# Mutations at the interface of a minibinder with YwfH

The target is the bacterial bacilysin biosynthesis oxidoreductase YwfH: MDLQIAKQTFIVCGATSGFGHATAKALLKEGATVIGIARHTDKLKKLAEIHKQNFIPLTGDLTTQKTIDEVAAEARKHDIDGILINSAGPPAKSFAETRIEDWDAAYQNLLRWKVDLTQKLIPHFTKKEYGRIVYIESASVKQPIENLVLSTSIRLAVVGMMKTLSQEISGQNITVNIIAPGSHETPAIERLIKKKSETDGLSYDDAHQKMINNIPAKQMGDPEKLGTLAAWLLSPLSEFVTGQVYALEGGNVKSTL

The starting design is a 63-residue minibinder with three helices: MGYTSAEARAMFEEQVANLSSEKSPYADPEMIRIVRDVLEEGDPDEEDFDLEEVAIFVLAMNR

A model of the two together, with the target as the first chain:
């Protein structure tokens, strides 16, 4: 399948690790240009060495106004066709364990900068009469996860913003969607499983089985496969897909909606 | 995006210090040690952590 993105340019938030890296890799494999954003330059430089002119490194922290403004300027300068917006989750606390300061921090780290950046990009996509916006959030927006009240609450605010925005701008050939991952085979999860197996005197496979036992698919997701869905949602092929939440959780979410 | 291992460690320690119940998934001393070890073994400047992934791991291992 040709995604038809070889002449297109994308911004990828968190391009050096996890789902952002998987998405950048998928876009680059299809011949697109990627502006990769991360806080640390070493991994960005390695990607630039591998991909040459097709990878443009941008070091910055998207929770800061300086980086938000720089990214918006780079979006206009490079006439971007789409953006992947991604953030790590907040601390795991029960509602009783949260303090109001935790809610302030979750707002800053998971919502405020996404709203600010999106507001600054809409004029560009409107003028271009083309845009693809994809957020990576969490399966917690479909089904609450114990001790993830901060994640569930603030990420649902992103869902509300995304859905409302999609309806306001859909007539301008701009789409806005969310990918909501469940458990995936990330390096962090693999290190945790390995440490647990060593502590318990189990094989890695036996400890890994505990992660997948309650997932109907009997496996965790593959970050590279998530990256391919993100690339498809960022492509022209997804033009009739907007305002949607795509749960990638192997059947672990029980709700129908 | 993610957190550095140093940021994730500080946030995890604050989380553990404020537990309200011994029934919390994070109250198991072995689980706390495993998470601490993984966070400390990461490159403090290069590792991007997601505390939501840590939570999912802790919950799965306590079932």
């Amino acid at each position: 399948m040709d995604l038809q993105i070889a002449k297109q340019t994308f911004i990828v938030c968190g391009a050096t690790s996890g789902f952002g890296h998987a998405t950048a890799k998928a876009l680059l494999k299809e011949g697109a240009t990627v502006i990769g954003i991360a806080r640390h330059t070493d991994k960005l430089k390695k990607l630039a060495e591998i991909h040459k002119q097709n990878f443009i490194p941008l070091t910055g922290d998207l929770t800061t106004q300086k980086t938000i403004d720089e990214v918006a300027a780079e979006a206009r300068k490079h006439d971007i066709d789409g953006i992947l917006i991604n953030s790590a989750g907040p601390p795991a606390k029960s509602f009783a364990e949260t303090r109001i300061e935790d809610w302030d921090a979750a707002y800053q780290n998971l919502l405020r900068w996404k709203v600010d950046l999106t507001q600054k990009l809409i004029p560009h996509f409107t003028k271009k009469e083309y845009g693809r916006i994809v957020y990576i959030e969490s399966a917690s927006v479909k089904q609450p996860i114990e001790n993830l009240v901060l994640s569930t609450s603030i990420r649902l605010a992103v869902v509300g913003m995304m859905k409302t925005l999609s309806q306001e701008i859909s007539g301008q050939n701009i789409t806005v969607n969310i990918i909501a991952p469940g458990s995936h085979e990330t390096p962090a999860i693999e290190r945790l499983i390995k440490k647990k197996s060593e502590t318990d005197g189990l094989s890695y496979d036996d400890a890994h089985q505990k992660m997948i036992n309650n997932i109907p698919a009997k496996q965790m997701g593959d970050p590279e496969k998530l990256g391919t869905l993100a690339a498809w949602l960022l492509s022209p092929l997804s033009e009739f897909v907007t305002g949607q939440v795509y749960a990638l959780e192997g059947g672990n979410v029980k709700s129908t909606l | 995006m993610g957190y550095t291992s140093a940021e994730a460690r500080a946030m995890f320690e604050e989380q553990v210090a404020n537990l309200s119940s011994e029934k919390s998934p994070y109250a198991d001393p072995e689980m706390i040690r495993i998470v601490r070890d993984v966070l400390e073994e990461g490159d403090p400047d290069e590792e991007d952590f997601d505390l939501e992934e840590v939570a999912i791991f802790v919950l799965a291992m306590n079932r």

The site combines target loops around Arg39 and Ala88 to Lys93, a polar patch at Ser138, Ser151 and Arg155, and a helical face where Leu192 and Met211 lie among basic residues. The structures are modeled, so every effect on binding should be read as a prediction. Each round mutates the current lead, initially the starting design. Residues belong to the binder unless assigned to the target.

## Round 1: E46N/F49V/E52Y

E46N/F49V/E52Y is expected to be a much weaker binder, and cannot be placed reliably. Glu52 in helix 3 normally hydrogen-bonds to target Ser138 and Ser151 and pairs with target Arg155. Tyrosine cannot supply that charge, although the two loop mutations may also contribute.

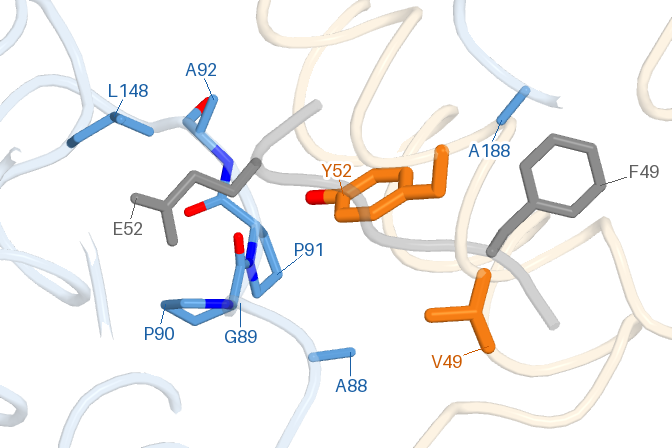
E52Y and F49V, overlaid on the earlier pose near target Leu148 and Ala188, with old side chains gray, new ones orange and target residues blue. Each close-up shows one of several predicted models, with close polar atoms joined by dashes; some don't hold up in repeat predictions, and the text doesn't count them.

## Round 2: E14P/V38Y/E53K

A weaker binder is expected from E14P/V38Y/E53K. Proline removes salt bridges to target Lys93 and Arg99 and may distort helix 1, while Lys53 loses the hydrogen bond to target Thr186. Tyr38 trades target Lys195 for Ala188.

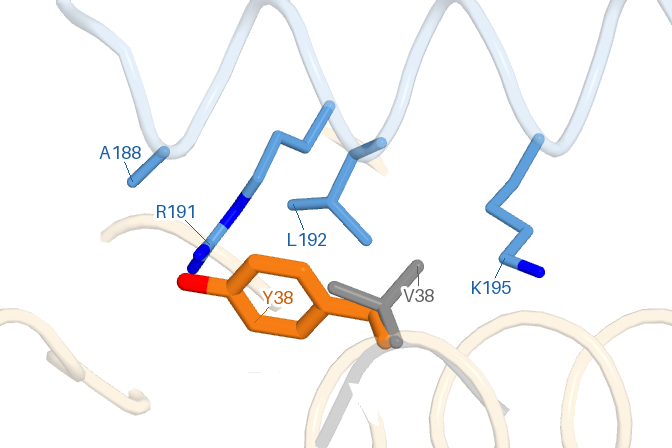
V38Y beside target Ala188, Arg191, Leu192 and Lys195.

## Round 3: Q15L/E46W/D50L

Q15L/E46W/D50L is expected to bind far more weakly, with no dependable pose. In the current lead, Gln15 and Asp50 hydrogen-bond to the target backbone at Ala92 and Gly89, respectively. Leucine side chains cannot do this, which may explain the decline.

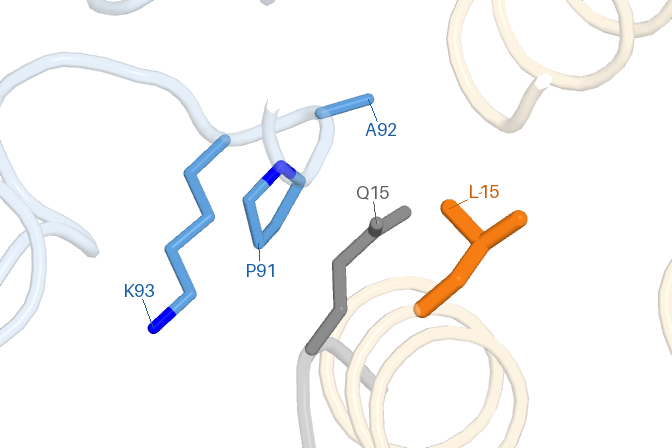
Q15L near target Pro91, Ala92 and Lys93.

## Round 4: G2A/N18G/K23R

G2A/N18G/K23R is expected to be a stronger binder and becomes the current lead. Ala2 keeps the backbone hydrogen bond to target Arg39, while positions 18 and 23 remain peripheral. The benefit may be indirect: Pro25 and Tyr26 gain contacts with target Glu146, and Glu30 pairs with target Lys196.

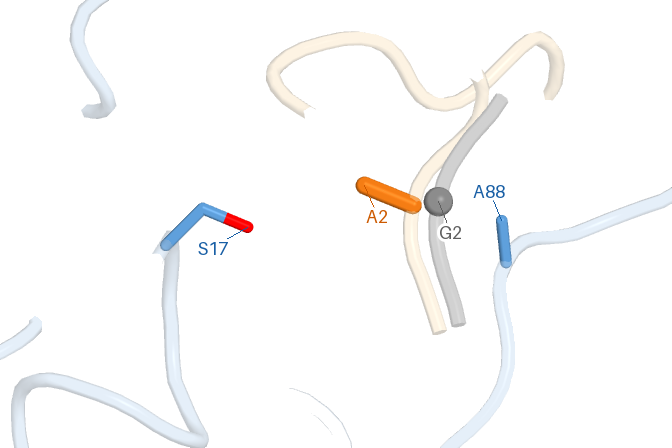
G2A near target Ser17 and Ala88.

## Round 5: E22P/Y26F/L51M

With E22P/Y26F/L51M, a stronger binder is expected, and all three mutations are carried forward. Phe26 still rests against target Ala92 and Asn147 but loses tyrosine's hydrogen bond to target Glu146. Met51 only grazes target Pro91, where leucine packs, while Met11 gains target Pro90. These contacts do not clearly explain the gain; Pro22 may help by stiffening its loop.

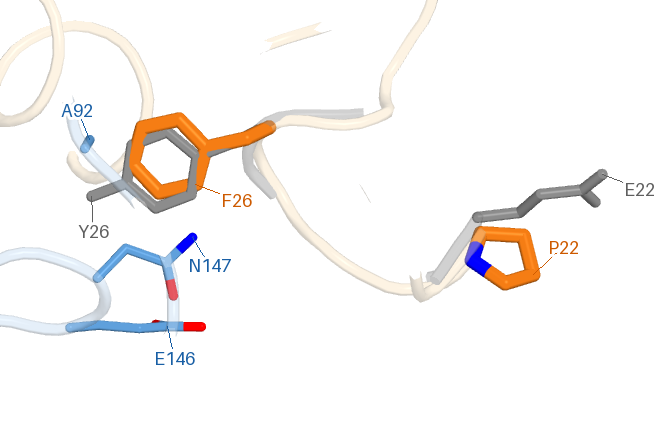
Y26F and E22P with target Ala92, Glu146 and Asn147.

## Round 6: E7D/V38R/F49M

E7D/V38R/F49M is expected to be a much weaker binder, and its placement is uncertain. Val38 in helix 2 sits against target Arg191, Leu192 and Lys195, where arginine would probably be repelled. Shortening Glu7 could also strain its salt bridge to target Arg39.

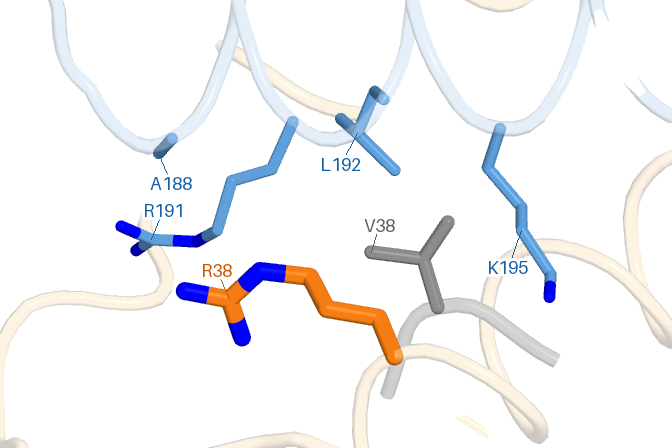
V38R with target Arg191, Leu192 and Lys195.

## Round 7: Q15I/R33K/F57V

Far weaker binding is expected for Q15I/R33K/F57V. Phe57 in helix 3 covers target Leu192, Ile193 and Lys196; the smaller valine meets target Ile189, Leu192 and Met211, perhaps filling the space less well. Ile15 also forfeits the hydrogen bond to target Ala92.

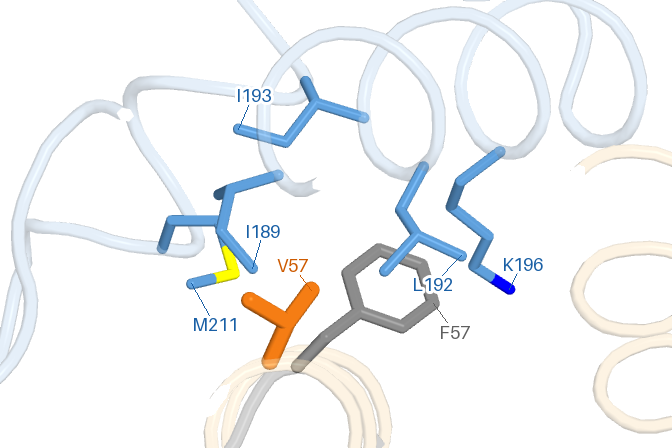
F57V among target Ile189, Leu192, Ile193 and Met211.

## Round 8: M1I/E7F/D37E

M1I/E7F/D37E is expected to give a much weaker binder. Branched Ile1 loses methionine's packing against target Ala38, Arg39 and Leu62 and its backbone hydrogen bonds to target Asn86 and Ala88. Phe7 drops the salt bridge to target Arg39. A new bridge from Glu37 to target Lys195 apparently cannot compensate.

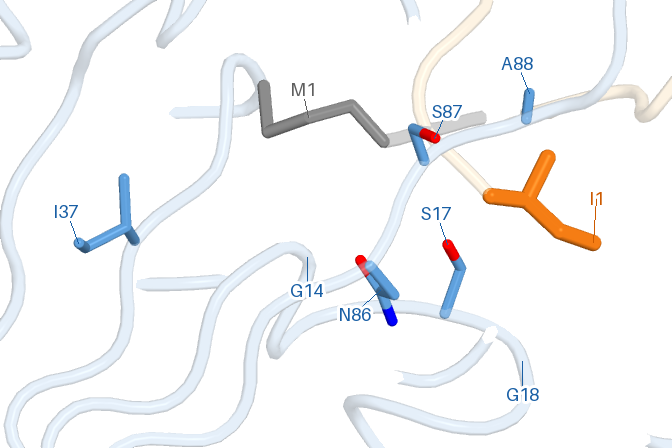
M1I near target Ser17, Asn86 and Ala88.

## Round 9: A2N/E14M/Q15M

The expectation for A2N/E14M/Q15M is a weaker binder. Asn2 preserves the backbone bond to target Arg39, so the likelier cause lies in helix 1, where the methionines remove polar links to target Lys93 and Ala92.

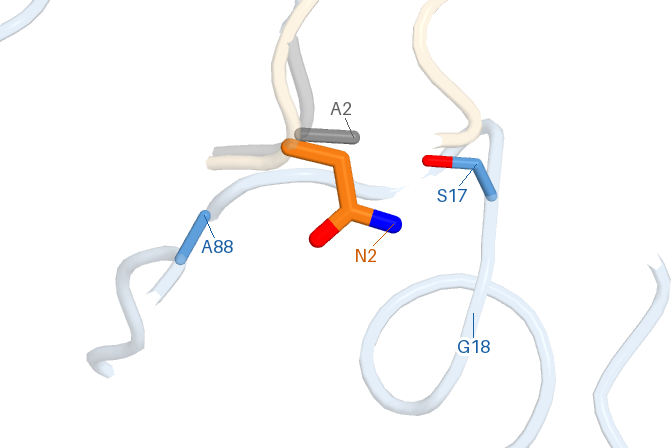
A2N beside target Ser17, Gly18 and Ala88.

## Round 10: M51Q/E53T/L59M

M51Q/E53T/L59M, all in helix 3, is expected to bind much more weakly. Thr53 retains target Ile189 but loses the hydrogen bond to target Thr186, plausibly because it is too short. Gln51 and Met59 add packing against target Pro91 and Asn147, respectively, without rescuing the variant.

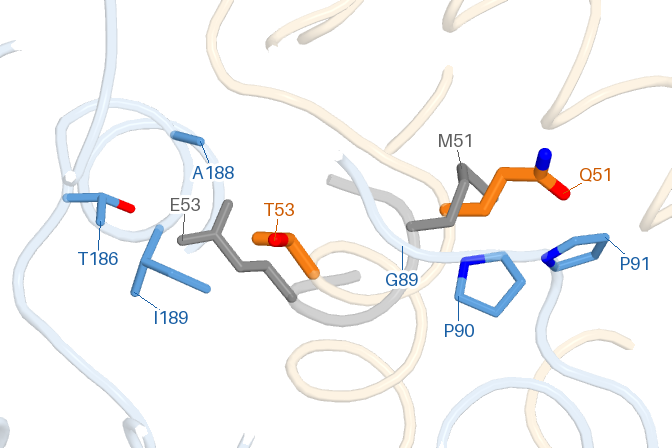
E53T and M51Q with target Pro91, Thr186 and Ile189.

## Round 11: V38F/F49L/E53R

V38F/F49L/E53R is expected to be a weaker binder. Phe38 keeps valine's partners and adds target Ala188, which Leu49 releases. Arg53 reverses the charge and gives up the hydrogen bond to target Thr186, a plausible cost.

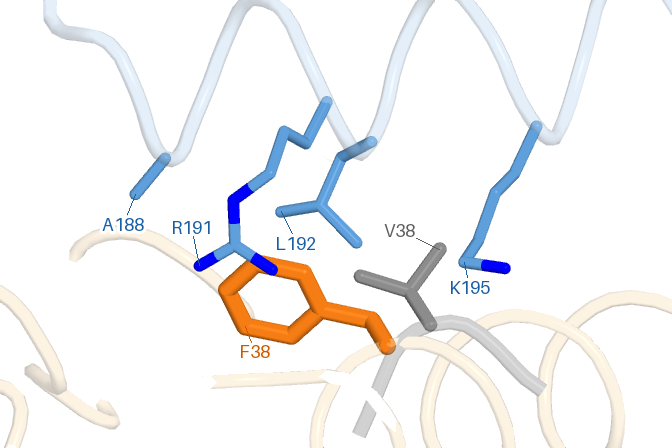
V38F against target Ala188, Arg191, Leu192 and Lys195.

## Round 12: F26G/E53K/A60Y

A much weaker binder is expected from F26G/E53K/A60Y. Glycine removes the ring lying against target Ala92 and Asn147, and Lys53 again abandons target Thr186 for Phe19. These losses seem to outweigh new hydrogen bonds from Tyr60 to target Asn214 and Asn252.

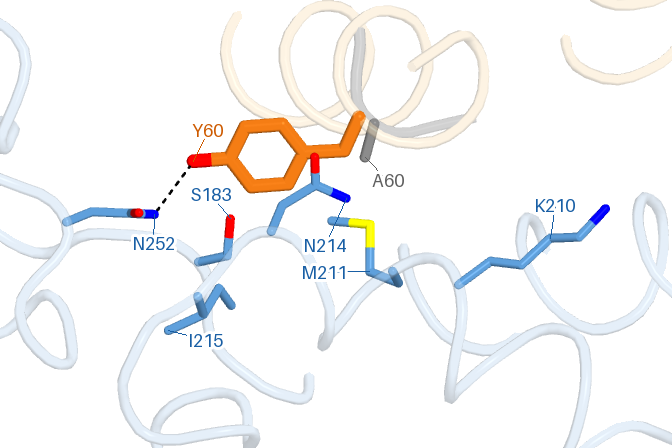
A60Y near target Met211, Asn214 and Asn252.

## Round 13: E7R/L19A/E53Q

E7R/L19A/E53Q is expected to weaken binding greatly. Arg7 replaces an acidic partner of target Arg39 with a like charge, and the salt bridge disappears. Gln53 keeps glutamate's contacts, which points toward position 7, although neutralizing position 53 may also matter.

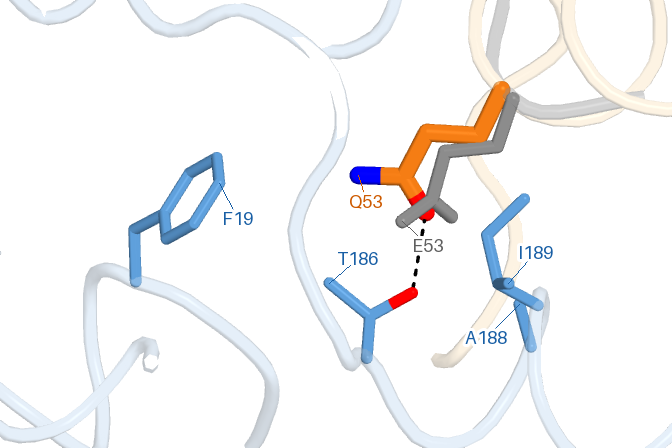
E53Q beside target Thr186 and Ile189.

## Round 14: M1L/T4L/F26L

For M1L/T4L/F26L, the expectation is a far weaker binder. Leu26 preserves the ring's contacts, and Leu4 gains target Arg39 and His40. However, Leu1 loses methionine's packing and backbone bonds, and Ala2 releases target Arg39, suggesting a dislodged N-terminus.

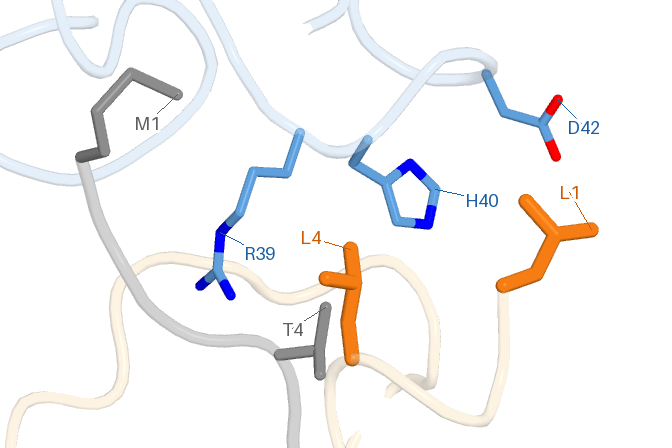
M1L and T4L near target Arg39, His40 and Asp42, with the old binder overlaid on the new pose.

## Round 15: E14R/S20A/F26W

E14R/S20A/F26W is expected to be a weaker binder. Each mutation removes something: Arg14 the salt bridge to target Lys93, Ala20 the side-chain hydrogen bond to target Glu97, and Trp26 the packing against target Asn147. Their effects cannot be separated.

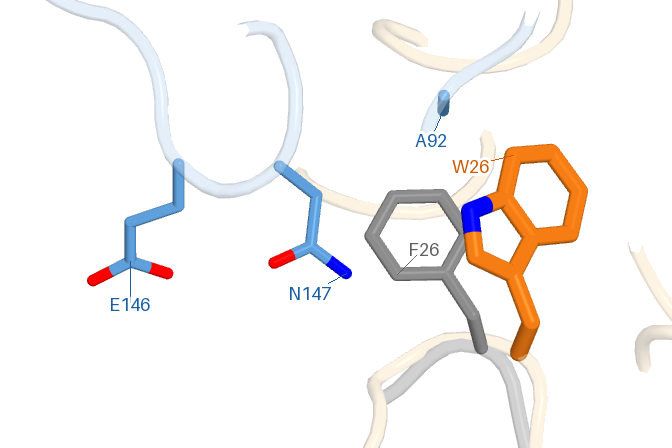
F26W with target Ala92, Glu146 and Asn147.

## Round 16: D45N/F49V/A60I

Much weaker binding is expected of D45N/F49V/A60I. Asn45 loses the backbone hydrogen bond to target His40, and the smaller Val49 only brushes target Ala188. Ile60 still meets target Met211, so the loop preceding helix 3 is the likelier source.

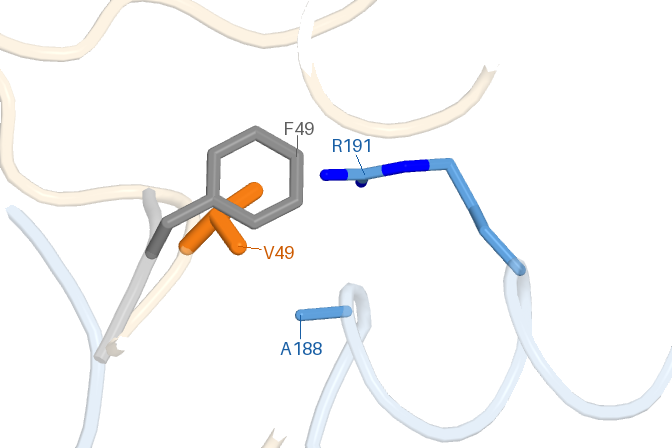
F49V near target Ala188 and Arg191.

## Round 17: Q15I/L19Y/M31D

Q15I/L19Y/M31D is expected to be a far weaker binder. Asp31 forms a salt bridge with target Lys196, and Tyr19 stays marginal. Ile15 loses the hydrogen bond to target Ala92, while Glu14 and Ser20 also lose polar contacts, suggesting that this stretch loosens.

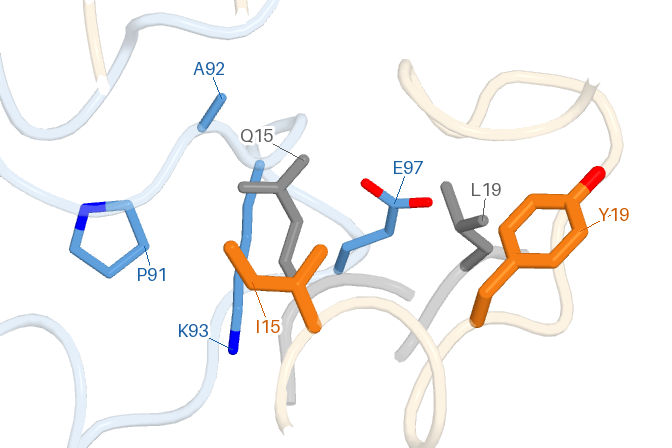
Q15I and L19Y with target Pro91, Ala92 and Glu97.

## Round 18: E47D/M51L/L59H

E47D/M51L/L59H is expected to bind much more weakly. Asp47 retains the salt bridge to target Arg39, Leu51 regains target Pro91, and His59 still meets target Glu146. Although Met11 and Pro25 lose some packing, the contacts do not explain so large a decline.

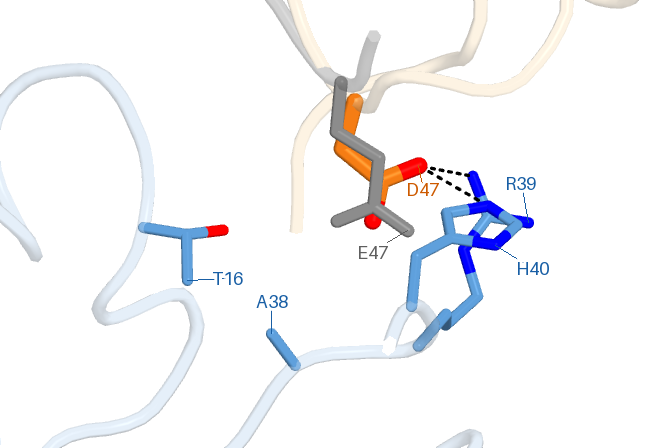
E47D beside target Thr16, Arg39 and His40.

## What YwfH asks of a binder

The best design overall combines G2A/N18G/K23R with E22P/Y26F/L51M: MAYTSAEARAMFEEQVAGLSSPRSPFADPEMIRIVRDVLEEGDPDEEDFDMEEVAIFVLAMNR

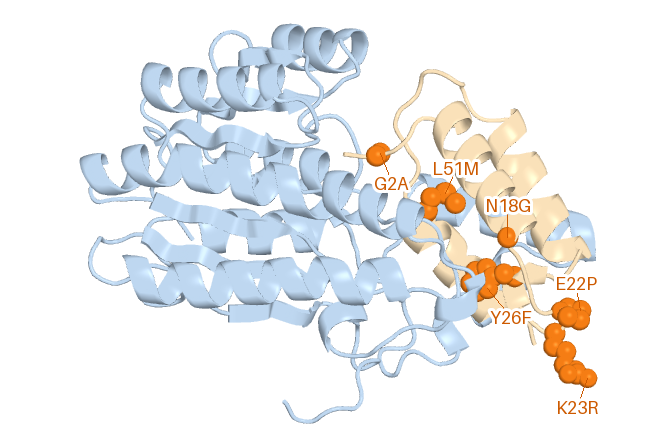
The final complex, with the target pale blue, the binder pale orange and side chains that differ from the start as orange spheres.

Because mutations come in groups, preferences at single positions remain inferences. The predictions favor methionine at position 1, with its backbone bonded to target Asn86 and Ala88, and polar Gln15 and Asp50 reaching the target backbone at Ala92 and Gly89. They favor glutamates at positions 7, 14, 52 and 53, facing target Arg39, Lys93, Arg155 and Thr186, respectively. Hydrophobic packing comes from Phe26 against target Ala92 and Asn147, and from Val38, Phe49 and Phe57 along the target's helical face.

The predictions disfavor positive charge at positions 7, 14, 38 and 53, nonpolar replacements for Gln15, and smaller side chains in place of those phenylalanines. Predicted gains accompany modest or peripheral mutations that leave the main anchors intact, whereas a new contact gained alongside a lost anchor repeatedly fails to compensate.